Target, a ligand-binding SRPBCC domain-containing protein from Cytophagales: MHLVIRTSVSQPRDRVWAGFDKKLFLALNPPFPPVKLLRFDGCRAGDEVHLELNFLLFRQVWESVITEQQTTPEEIWFVDEGRKLPFFLRYWRHRHRLLRRGNHTDIVDDITFRSPFFLFDYLLYPVLYLQFLYRKPIYRRTFRTADYADLDD

Starting design, a 70-residue helical minibinder: MTEEELFERLKERMRRLYKEFDENPERKGAKVYLRLFARDSIVAAKVNKGISEEVFERLLSILDEVEKEN

The two are predicted to dock like this:
């Protein structure tokens, strides 16, 4: 199953890329399950991300590895691929794209996923879609147009 | 811990989650998201893990009970 979400933000691409850090990653956590970050190396090839997911009665570990990272004049992208996944997933590939749009950036979340049984993909799709829709206001808030006037206003 | 104690603990933890969602304006619609995710997970547990019909119905009943309270 394939899912693509695009979010436009008001900062230039290289500034947005510098903001793809641990703080942003923690802010992007879904409403459920609660997530504990066990490991975050970064967004470069070979880096790993490990999460503990709390499903209220039990916990599972999600392990991803960054398999690709590239920078071109038009975009920066990196790919995380699932190594260890929760029980409802068998395959996870998430390409993160930062597209240069002048002084703005398009953040593209491009996901390919597969569940343990084929028909469950259709049940899971709206859940994942909502999960990535929740990211959009977080991206916009994190990467607002820089107004360096301080809090006195 | 008995099975019934586990189900009561699940209800309590779900009630806390609903309260946290109500207290955070940026989590509007999170209750709908939680409901969909939990139902999909229960369906997957029945089909893929073979939980009993009784456990399946009890889990769905717990979701409905907590939702009606919130």
């Amino acid at each position: 199953m394939h899912l693509v979400i695009r979010t436009s933000v008001s900062q230039p691409r290289d500034r947005v890329w510098a903001g793809f850090d641990k703080k942003l990653f923690l802010a992007l956590n879904p409403p459920f399950p609660p997530v504990k970050l066990l490991r975050f190396d970064g967004c470069r090839a070979g880096d790993e991300v490990h999460l503990e997911l709390n499903f209220l009665l039990f916990r599972q570990v999600w392990e991803s590895v960054i398999t690709e990272q590239q920078t071109t004049p038009e975009e920066i992208w990196f790919v995380d691929e699932g190594r260890k996944l929760p029980f409802f997933l068998r395959y996870w590939r998430h390409r993160h794209r930062l597209l240069r749009r002048g002084n703005h950036t398009d953040i593209v979340d491009d996901i390919t996923f597969r569940s343990p049984f084929f028909l469950f993909d259709y049940l899971l799709y709206p859940v994942l879609y909502l999960q990535f829709l929740y990211r959009k206001p977080i991206y916009r808030r994190t990467f607002r147009t820089a107004d360096y006037a301080d809090l006195d206003d | 811990m008995t099975e019934e104690e586990l189900f009561e603990r699940l209800k309590e933890r779900m009630r806390r989650l609903y309260k946290e969602f109500d207290e955070n304006p940026e989590r509007k619609g999170a209750k709908v998201y939680l409901r969909l995710f939990a139902r999909d997970s229960i369906v997957a547990a029945k089909v893929n893990k073979g939980i009993s019909e009784e456990v399946f119905e009890r889990l769905l009943s717990i979701l409905d009970e907590v939702e009606k309270e919130n």

The target site is largely hydrophobic. Its loops present Pro30 to Pro33, including Phe32, a nonpolar run from Phe55 to Phe58, and the pair Phe87 and Phe88. Its helical part contributes Val127, Leu130, Leu133 and Tyr134, along with the polar Gln131 and the charged Arg141.

All structures and outcomes here are computed predictions, plausible but untested by experiment. Each round modifies the running best, initially the starting design, which has no reliably modelled position on the target.

## Round 1: L17F + L34R

Binder Leu17 in helix 1 and Leu34 in helix 2 have no assignable contacts. Replacing them with an aromatic and a charged residue is predicted to be deleterious. The variant also lacks a reliable placement, so contacts cannot explain the result, and it is dropped.

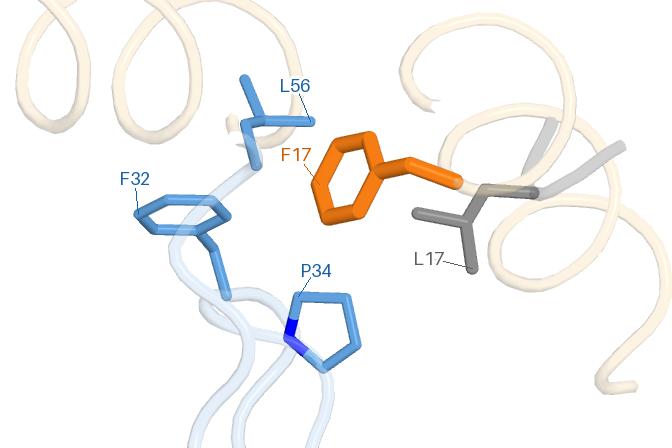
L17F near target Phe32, Pro34 and Leu56, with the old binder overlaid on the new pose, the old side chain gray, the new one orange and target residues blue. Throughout, dashed lines are the polar contacts of just the one model drawn; the description keeps to bonds found in a majority of the models.

## Round 2: L36H + D40G

These substitutions replace binder Leu36 and Asp40 in helix 2, neither with a defined partner. Predicted binding is weaker, and the pair is discarded. The pose stays uncertain, though glycine may cost some helix stability.

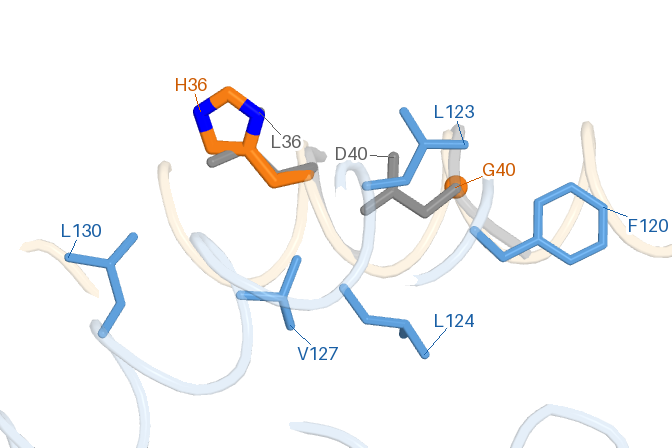
D40G and L36H with target Phe120, Leu123, Val127 and Leu130.

## Round 3: R13W + F21I + S41W

Binder Arg13 and Phe21 in helix 1 and Ser41 in helix 2 have no established contacts. The combination is expected to hurt and is not kept. Despite the nonpolar surface of two added tryptophans, no clear binding mode emerges.

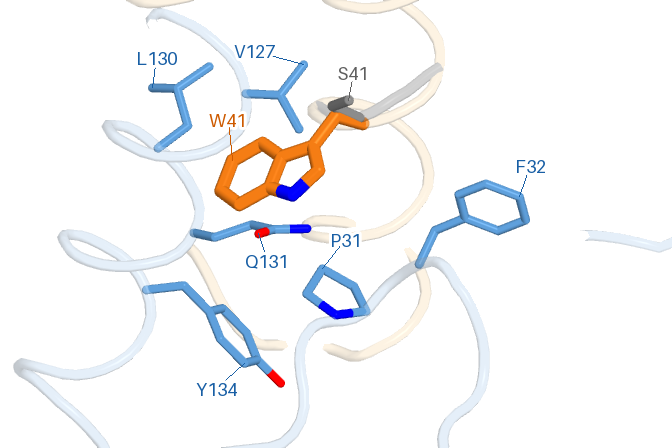
S41W near target Phe32, Val127 and Tyr134, with the old binder overlaid on the new pose.

## Round 4: L17I + A44G

Binder Leu17 becomes its β-branched isomer, and Ala44 in helix 2 loses its methyl group; neither has known partners. The pair is predicted to destabilize the complex and is set aside. The placement is too uncertain to suggest why.

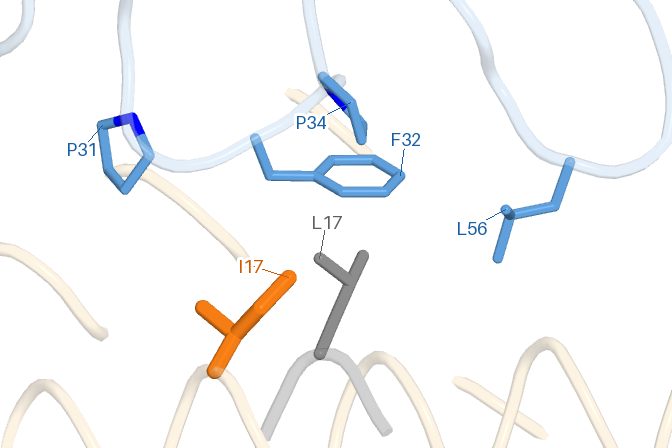
L17I with target Pro31, Phe32, Pro34 and Leu56.

## Round 5: R13W

Binder Arg13, whose contacts are undefined, is now replaced on its own. Predicted binding weakens, so arginine stays. Exchanging its charge for an aromatic ring yields no dependable interface to interpret.

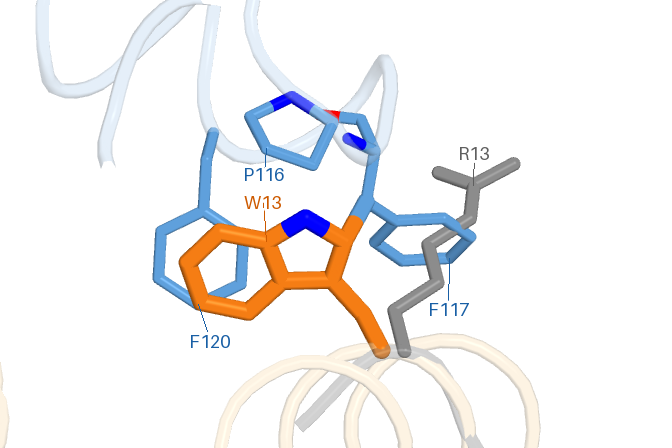
R13W near target Pro116, Phe117 and Phe120, with the old binder overlaid on the new pose.

## Round 6: L17D + A30K

Charges replace binder Leu17 and the loop residue Ala30, both without assigned contacts. The change is predicted to be deleterious and is dropped. The pose remains unresolved, and the two effects cannot be separated.

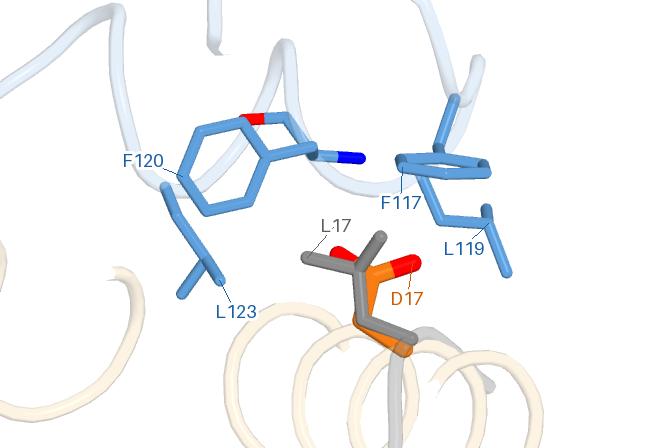
L17D near target Phe117, Phe120 and Leu123, with the old binder overlaid on the new pose.

## Round 7: L10A + Y33E + D40E

This round alters binder Leu10 in helix 1 and Tyr33 and Asp40 in helix 2, none with defined partners. The set is expected to hurt and is discarded. Losing two large side chains may remove useful packing surface, but no trustworthy pose confirms this.

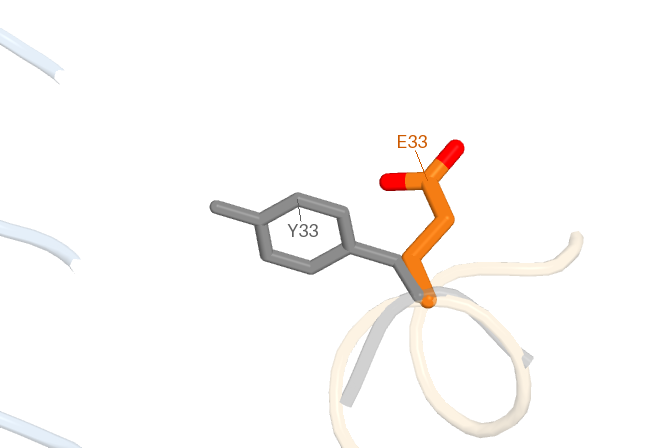
Y33E with the old binder overlaid on the new pose and no target residue near enough to draw.

## Round 8: L17I + A44G + K49M

The round 4 pair is joined by a substitution at binder Lys49 in helix 2, whose contacts are likewise unknown. Predicted binding is weaker, and the starting design remains the running best. The variant's uncertain placement offers no explanation.

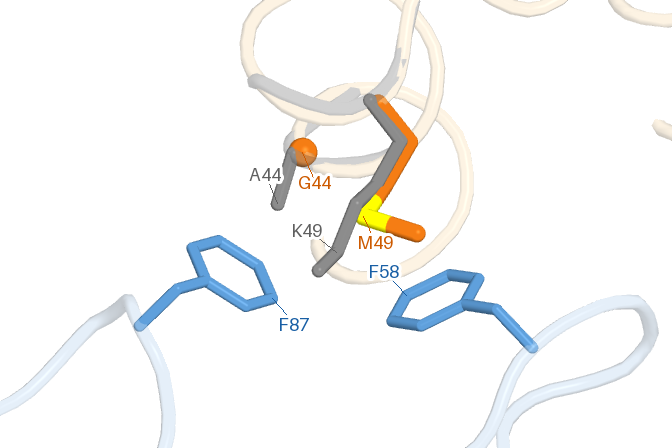
K49M and A44G near target Phe58 and Phe87, with the old binder overlaid on the new pose.

## Round 9: A30W

Binder Ala30 sits in the loop between helices 1 and 2, with no assignable contact. With tryptophan there, the modelled interface improves, and A30W is carried forward.

The binder now takes a defined pose, with Trp30 against target Pro30, Pro31, Gln131 and Tyr134. An indole offers a broad face to proline and tyrosine rings, so it probably supplies an anchor that a methyl group cannot.

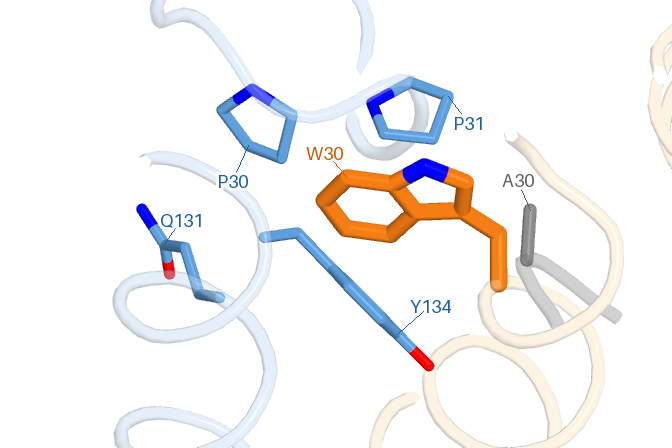
A30W with target Pro30, Pro31, Gln131 and Tyr134.

## Round 10: L6M + D40I + A44G

In the running best, binder Leu6 in helix 1 grazes target Leu57. Binder Asp40 lies against target Phe120 and Leu123, and Ala44 against target Phe87, Phe117 and Phe120. The substitutions are predicted to stabilize the complex greatly, and all three are kept.

The pose shifts: Met6 rests on target Leu57, Ile40 meets target Phe87, Phe120 and Val127, and Gly44 only skims target Phe58 and Phe87. Binder Met14 gains target Leu56, and binder Arg27 gains target Pro31 and Tyr134. Meanwhile, Trp30 leaves both prolines, and binder Gly29 loses its backbone hydrogen bond to target Tyr134. Removing a carboxylate from nonpolar surroundings plausibly helps, but no single substitution can be credited.

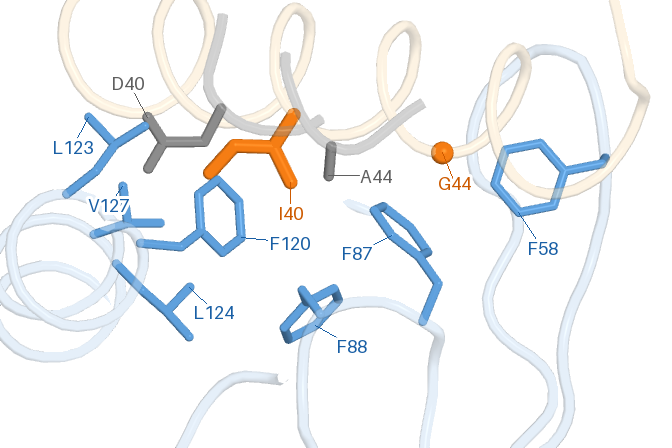
D40I and A44G with target Phe58, Phe87, Phe120 and Val127.

## Round 11: E26Y + Y33N

Binder loop residue Glu26 forms a salt bridge with target Arg141. Binder Tyr33 nestles among target Pro31, Phe32, Val127, Leu130 and Gln131, and hydrogen-bonds to the Phe32 backbone. The modelled interface deteriorates sharply, and the pair is rejected.

Tyr26 touches Arg141 without pairing charges, while Asn33 makes only glancing contacts and lacks the hydrogen bond. Binder Phe37 gains target Gln131, but Ile40 loses target Phe120. Either the broken salt bridge or the vacated tyrosine site could account for the decline.

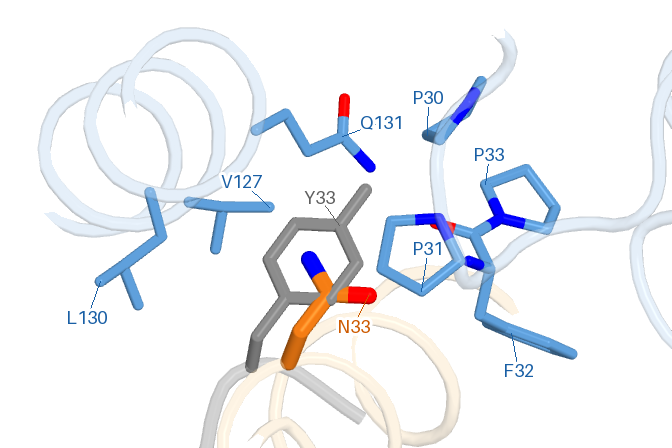
Y33N with target Pro31, Phe32, Val127, Leu130 and Gln131.

## Round 12: L10F + L17R + I40V

Binder Leu10 touches target Leu56, Leu17 touches target Phe32, and Ile40 contacts target Phe87, Phe120 and Val127. Predicted binding is much weaker, so the running best stands.

Phe10 reaches target Leu56 and Leu57, Arg17 stays on Phe32, and binder Arg27 adds a hydrogen bond to the target Pro31 backbone. Val40 keeps Phe120 but trades Phe87 and Val127 for target Phe88 and Leu123. A charge beside a nonpolar loop and a shorter side chain at position 40 are both possible costs.

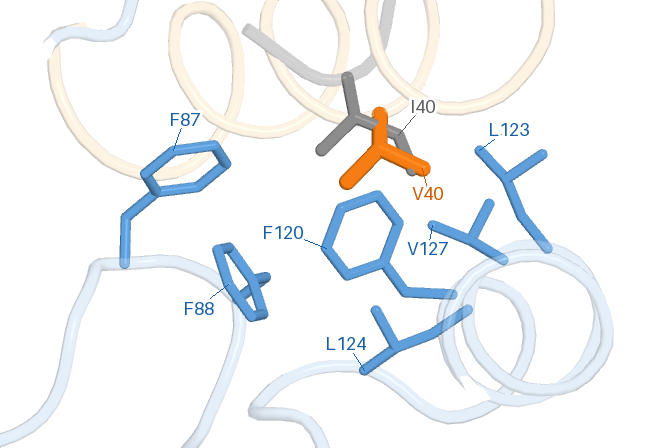
I40V with target Phe87, Phe88, Phe120, Leu123 and Val127.

## Round 13: L10F + Y33Q

Binder Leu10 lies on target Leu56, while Tyr33 bridges the target's Phe32 loop and Val127 helix. This pair is predicted to be strongly deleterious and is dropped.

Phe10 moves to target Leu57, which binder Met6 and Leu59 both lose. Gln33 hydrogen-bonds to the target Val127 backbone and touches Gln131, but no longer holds the loop. Together with round 11, this suggests that an amide cannot replace the ring's packing, although neither round isolates position 33.

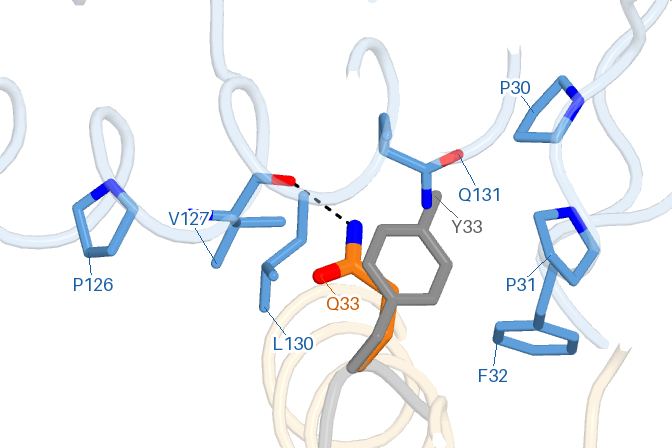
Y33Q with target Pro31, Phe32, Val127 and Gln131.

## Round 14: L17I + K49M

Binder Leu17 contacts target Phe32, and binder Lys49 lies against target Phe58. The pair is expected to help and joins the running best.

Ile17 keeps Phe32, while Met49 covers both target Leu57 and Phe58. Binder Asn48 also gains Phe58, though binder Phe37 loses target Phe55. Methionine is long like lysine but uncharged, which probably suits this nonpolar loop, though its share cannot be separated from that of L17I. Both substitutions appeared in the rejected round 8 variant, so their value may depend on an established pose.

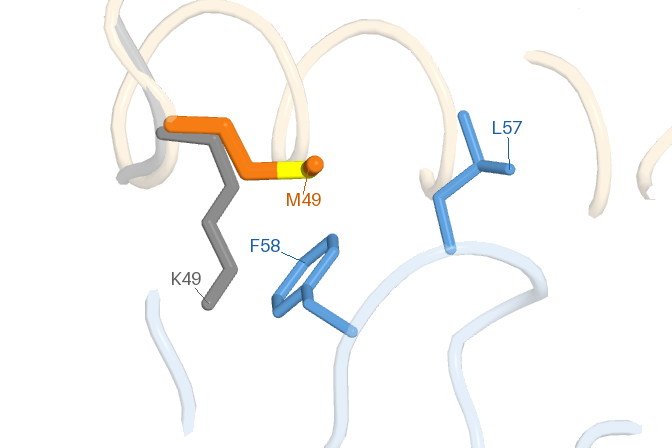
K49M with target Leu57 and Phe58.

## Round 15: I17Y + F21L

Binder Ile17 and Phe21 rest on target Phe32 and Pro31, respectively. The substitutions are predicted to destabilize the complex and are not retained.

Tyr17 contacts target Phe32 and Leu56, and Leu21 moves to Phe32. Binder Trp30 gains target Pro31 but loses Leu130 and Leu133, and the Glu26 salt bridge breaks. These losses along the target's helical surface may outweigh the added loop contacts.

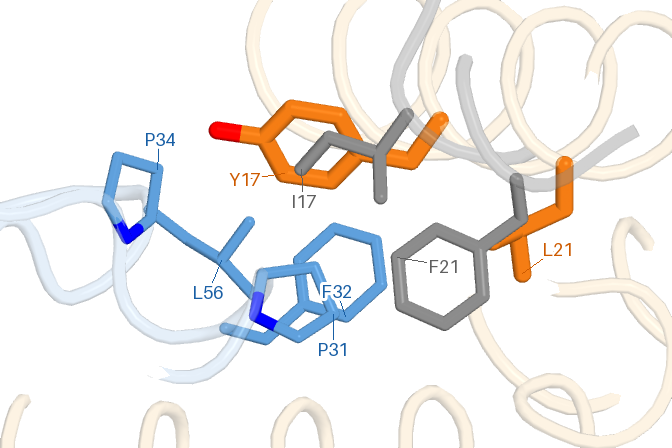
I17Y and F21L with target Pro31, Phe32, Pro34 and Leu56.

## Round 16: W30L + M49W

Binder Trp30 spans target Leu130, Leu133 and Tyr134, and Met49 covers target Leu57 and Phe58. The modelled interface deteriorates markedly, and neither substitution is kept.

Leu30 touches target Pro31 and Tyr134 but misses both leucines, whereas Trp49 keeps methionine's partners. The smaller surface at position 30 is a likely cause, consistent with round 9, although extra bulk at 49 may contribute.

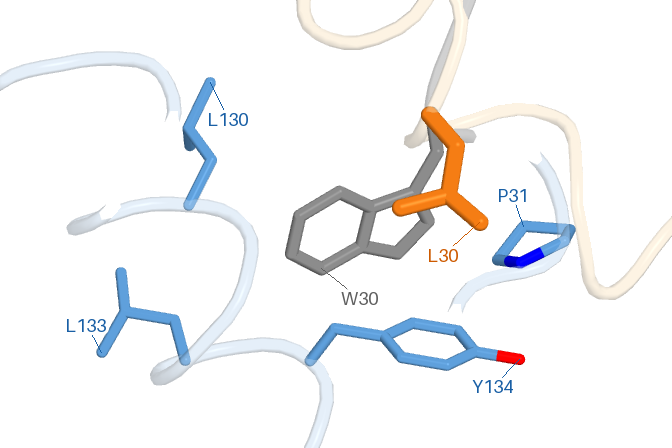
W30L with target Pro31, Leu130, Leu133 and Tyr134.

## Round 17: M6I + I40Q + S41V

Binder Met6 touches target Leu57, Ile40 touches target Phe87 and Val127, and Ser41 touches target Phe55 and Leu56. Predicted binding is weaker, and the set is discarded.

The binder adopts a different pose. Ile6 meets target Phe118, Leu119 and Tyr122, and Val41 meets target Phe87, Phe88 and Phe120. Gln40 lies against target Phe55 and Phe58, hydrogen-bonding to the Phe55 backbone. Reversing the nonpolar and polar pattern at positions 40 and 41 may favor this other orientation.

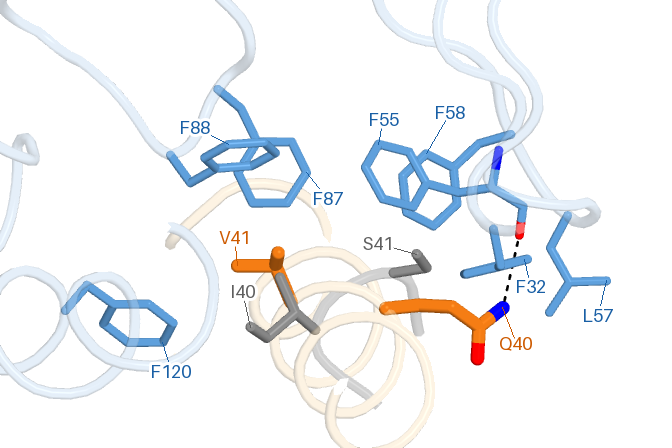
I40Q and S41V with target Phe55, Phe58, Phe87, Phe88 and Phe120.

## Round 18: N48F

Binder Asn48 in helix 2 sits against target Phe58. Phenylalanine here is expected to hurt considerably, so asparagine stays.

Phe48 engages target Phe87, Pro116, Phe117 and Phe120 instead, and binder Met49 also gains Phe87. However, binder Arg27, Trp30 and Ile40 lose target Pro31, Leu130 and Phe87, respectively. The ring appears to draw the binder toward a neighboring patch at the expense of existing packing.

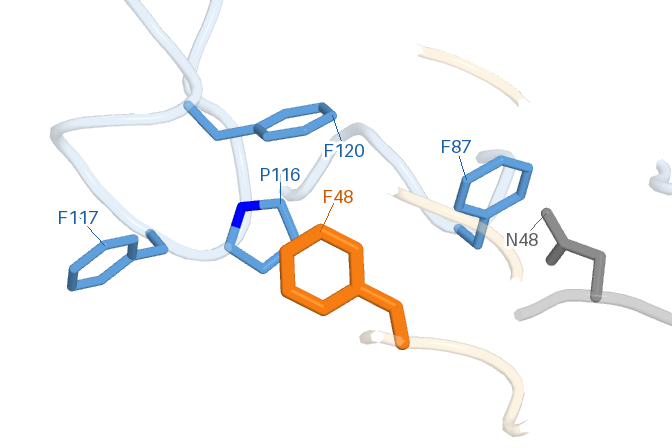
N48F near target Phe87, Pro116, Phe117 and Phe120, with the old binder overlaid on the new pose.

## The resulting design and the target's preferences

The best design overall comes from round 14: MTEEEMFERLKERMRRIYKEFDENPERKGWKVYLRLFARISIVGAKVNMGISEEVFERLLSILDEVEKEN

It carries L6M + L17I + A30W + D40I + A44G + K49M. Its interface is modelled with confidence, and its predicted binding is much stronger than that of the starting design.

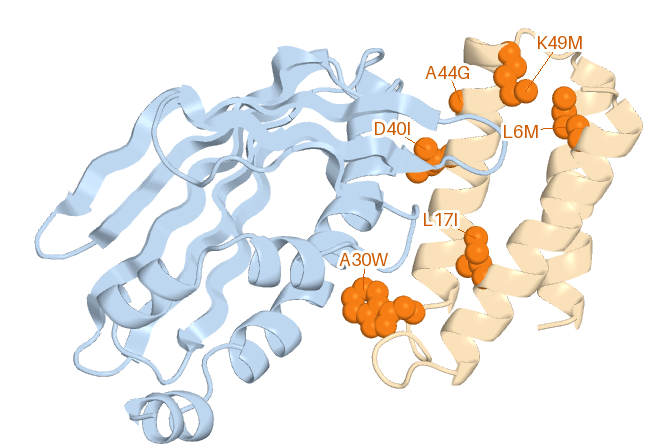
The final complex, with the target pale blue, the binder pale orange and side chains that differ from the start as orange spheres.

The predictions favor a mostly nonpolar binder face linking the target's loops to its helical surface. Tryptophan at binder position 30, against target Leu130, Leu133 and Tyr134, is the only gain shown by a lone substitution. Combined substitutions support tyrosine at 33, for ring packing and a hydrogen bond to the target Phe32 backbone, and isoleucine at 40, against target Phe87 and Val127.

Around this core, the favored design sets aliphatic side chains at binder positions 6, 10, 14 and 49 against target Leu56 to Phe58, while binder Ile17, Phe21 and Phe37 cover target Pro31 to Pro33. Polar residues appear useful where they have a partner: binder Glu26 with target Arg141, and binder Arg13 with the target Leu56 backbone, despite the like charge of target Arg59 nearby.

The predictions disfavor phenylalanine at binder position 48. They also disfavor variants with smaller side chains at 30 or 33, charged or aromatic residues at 17, or polar residues at 40, though most of that evidence comes from combinations. Added hydrophobic bulk is best avoided where its new modelled contacts displace the established ones.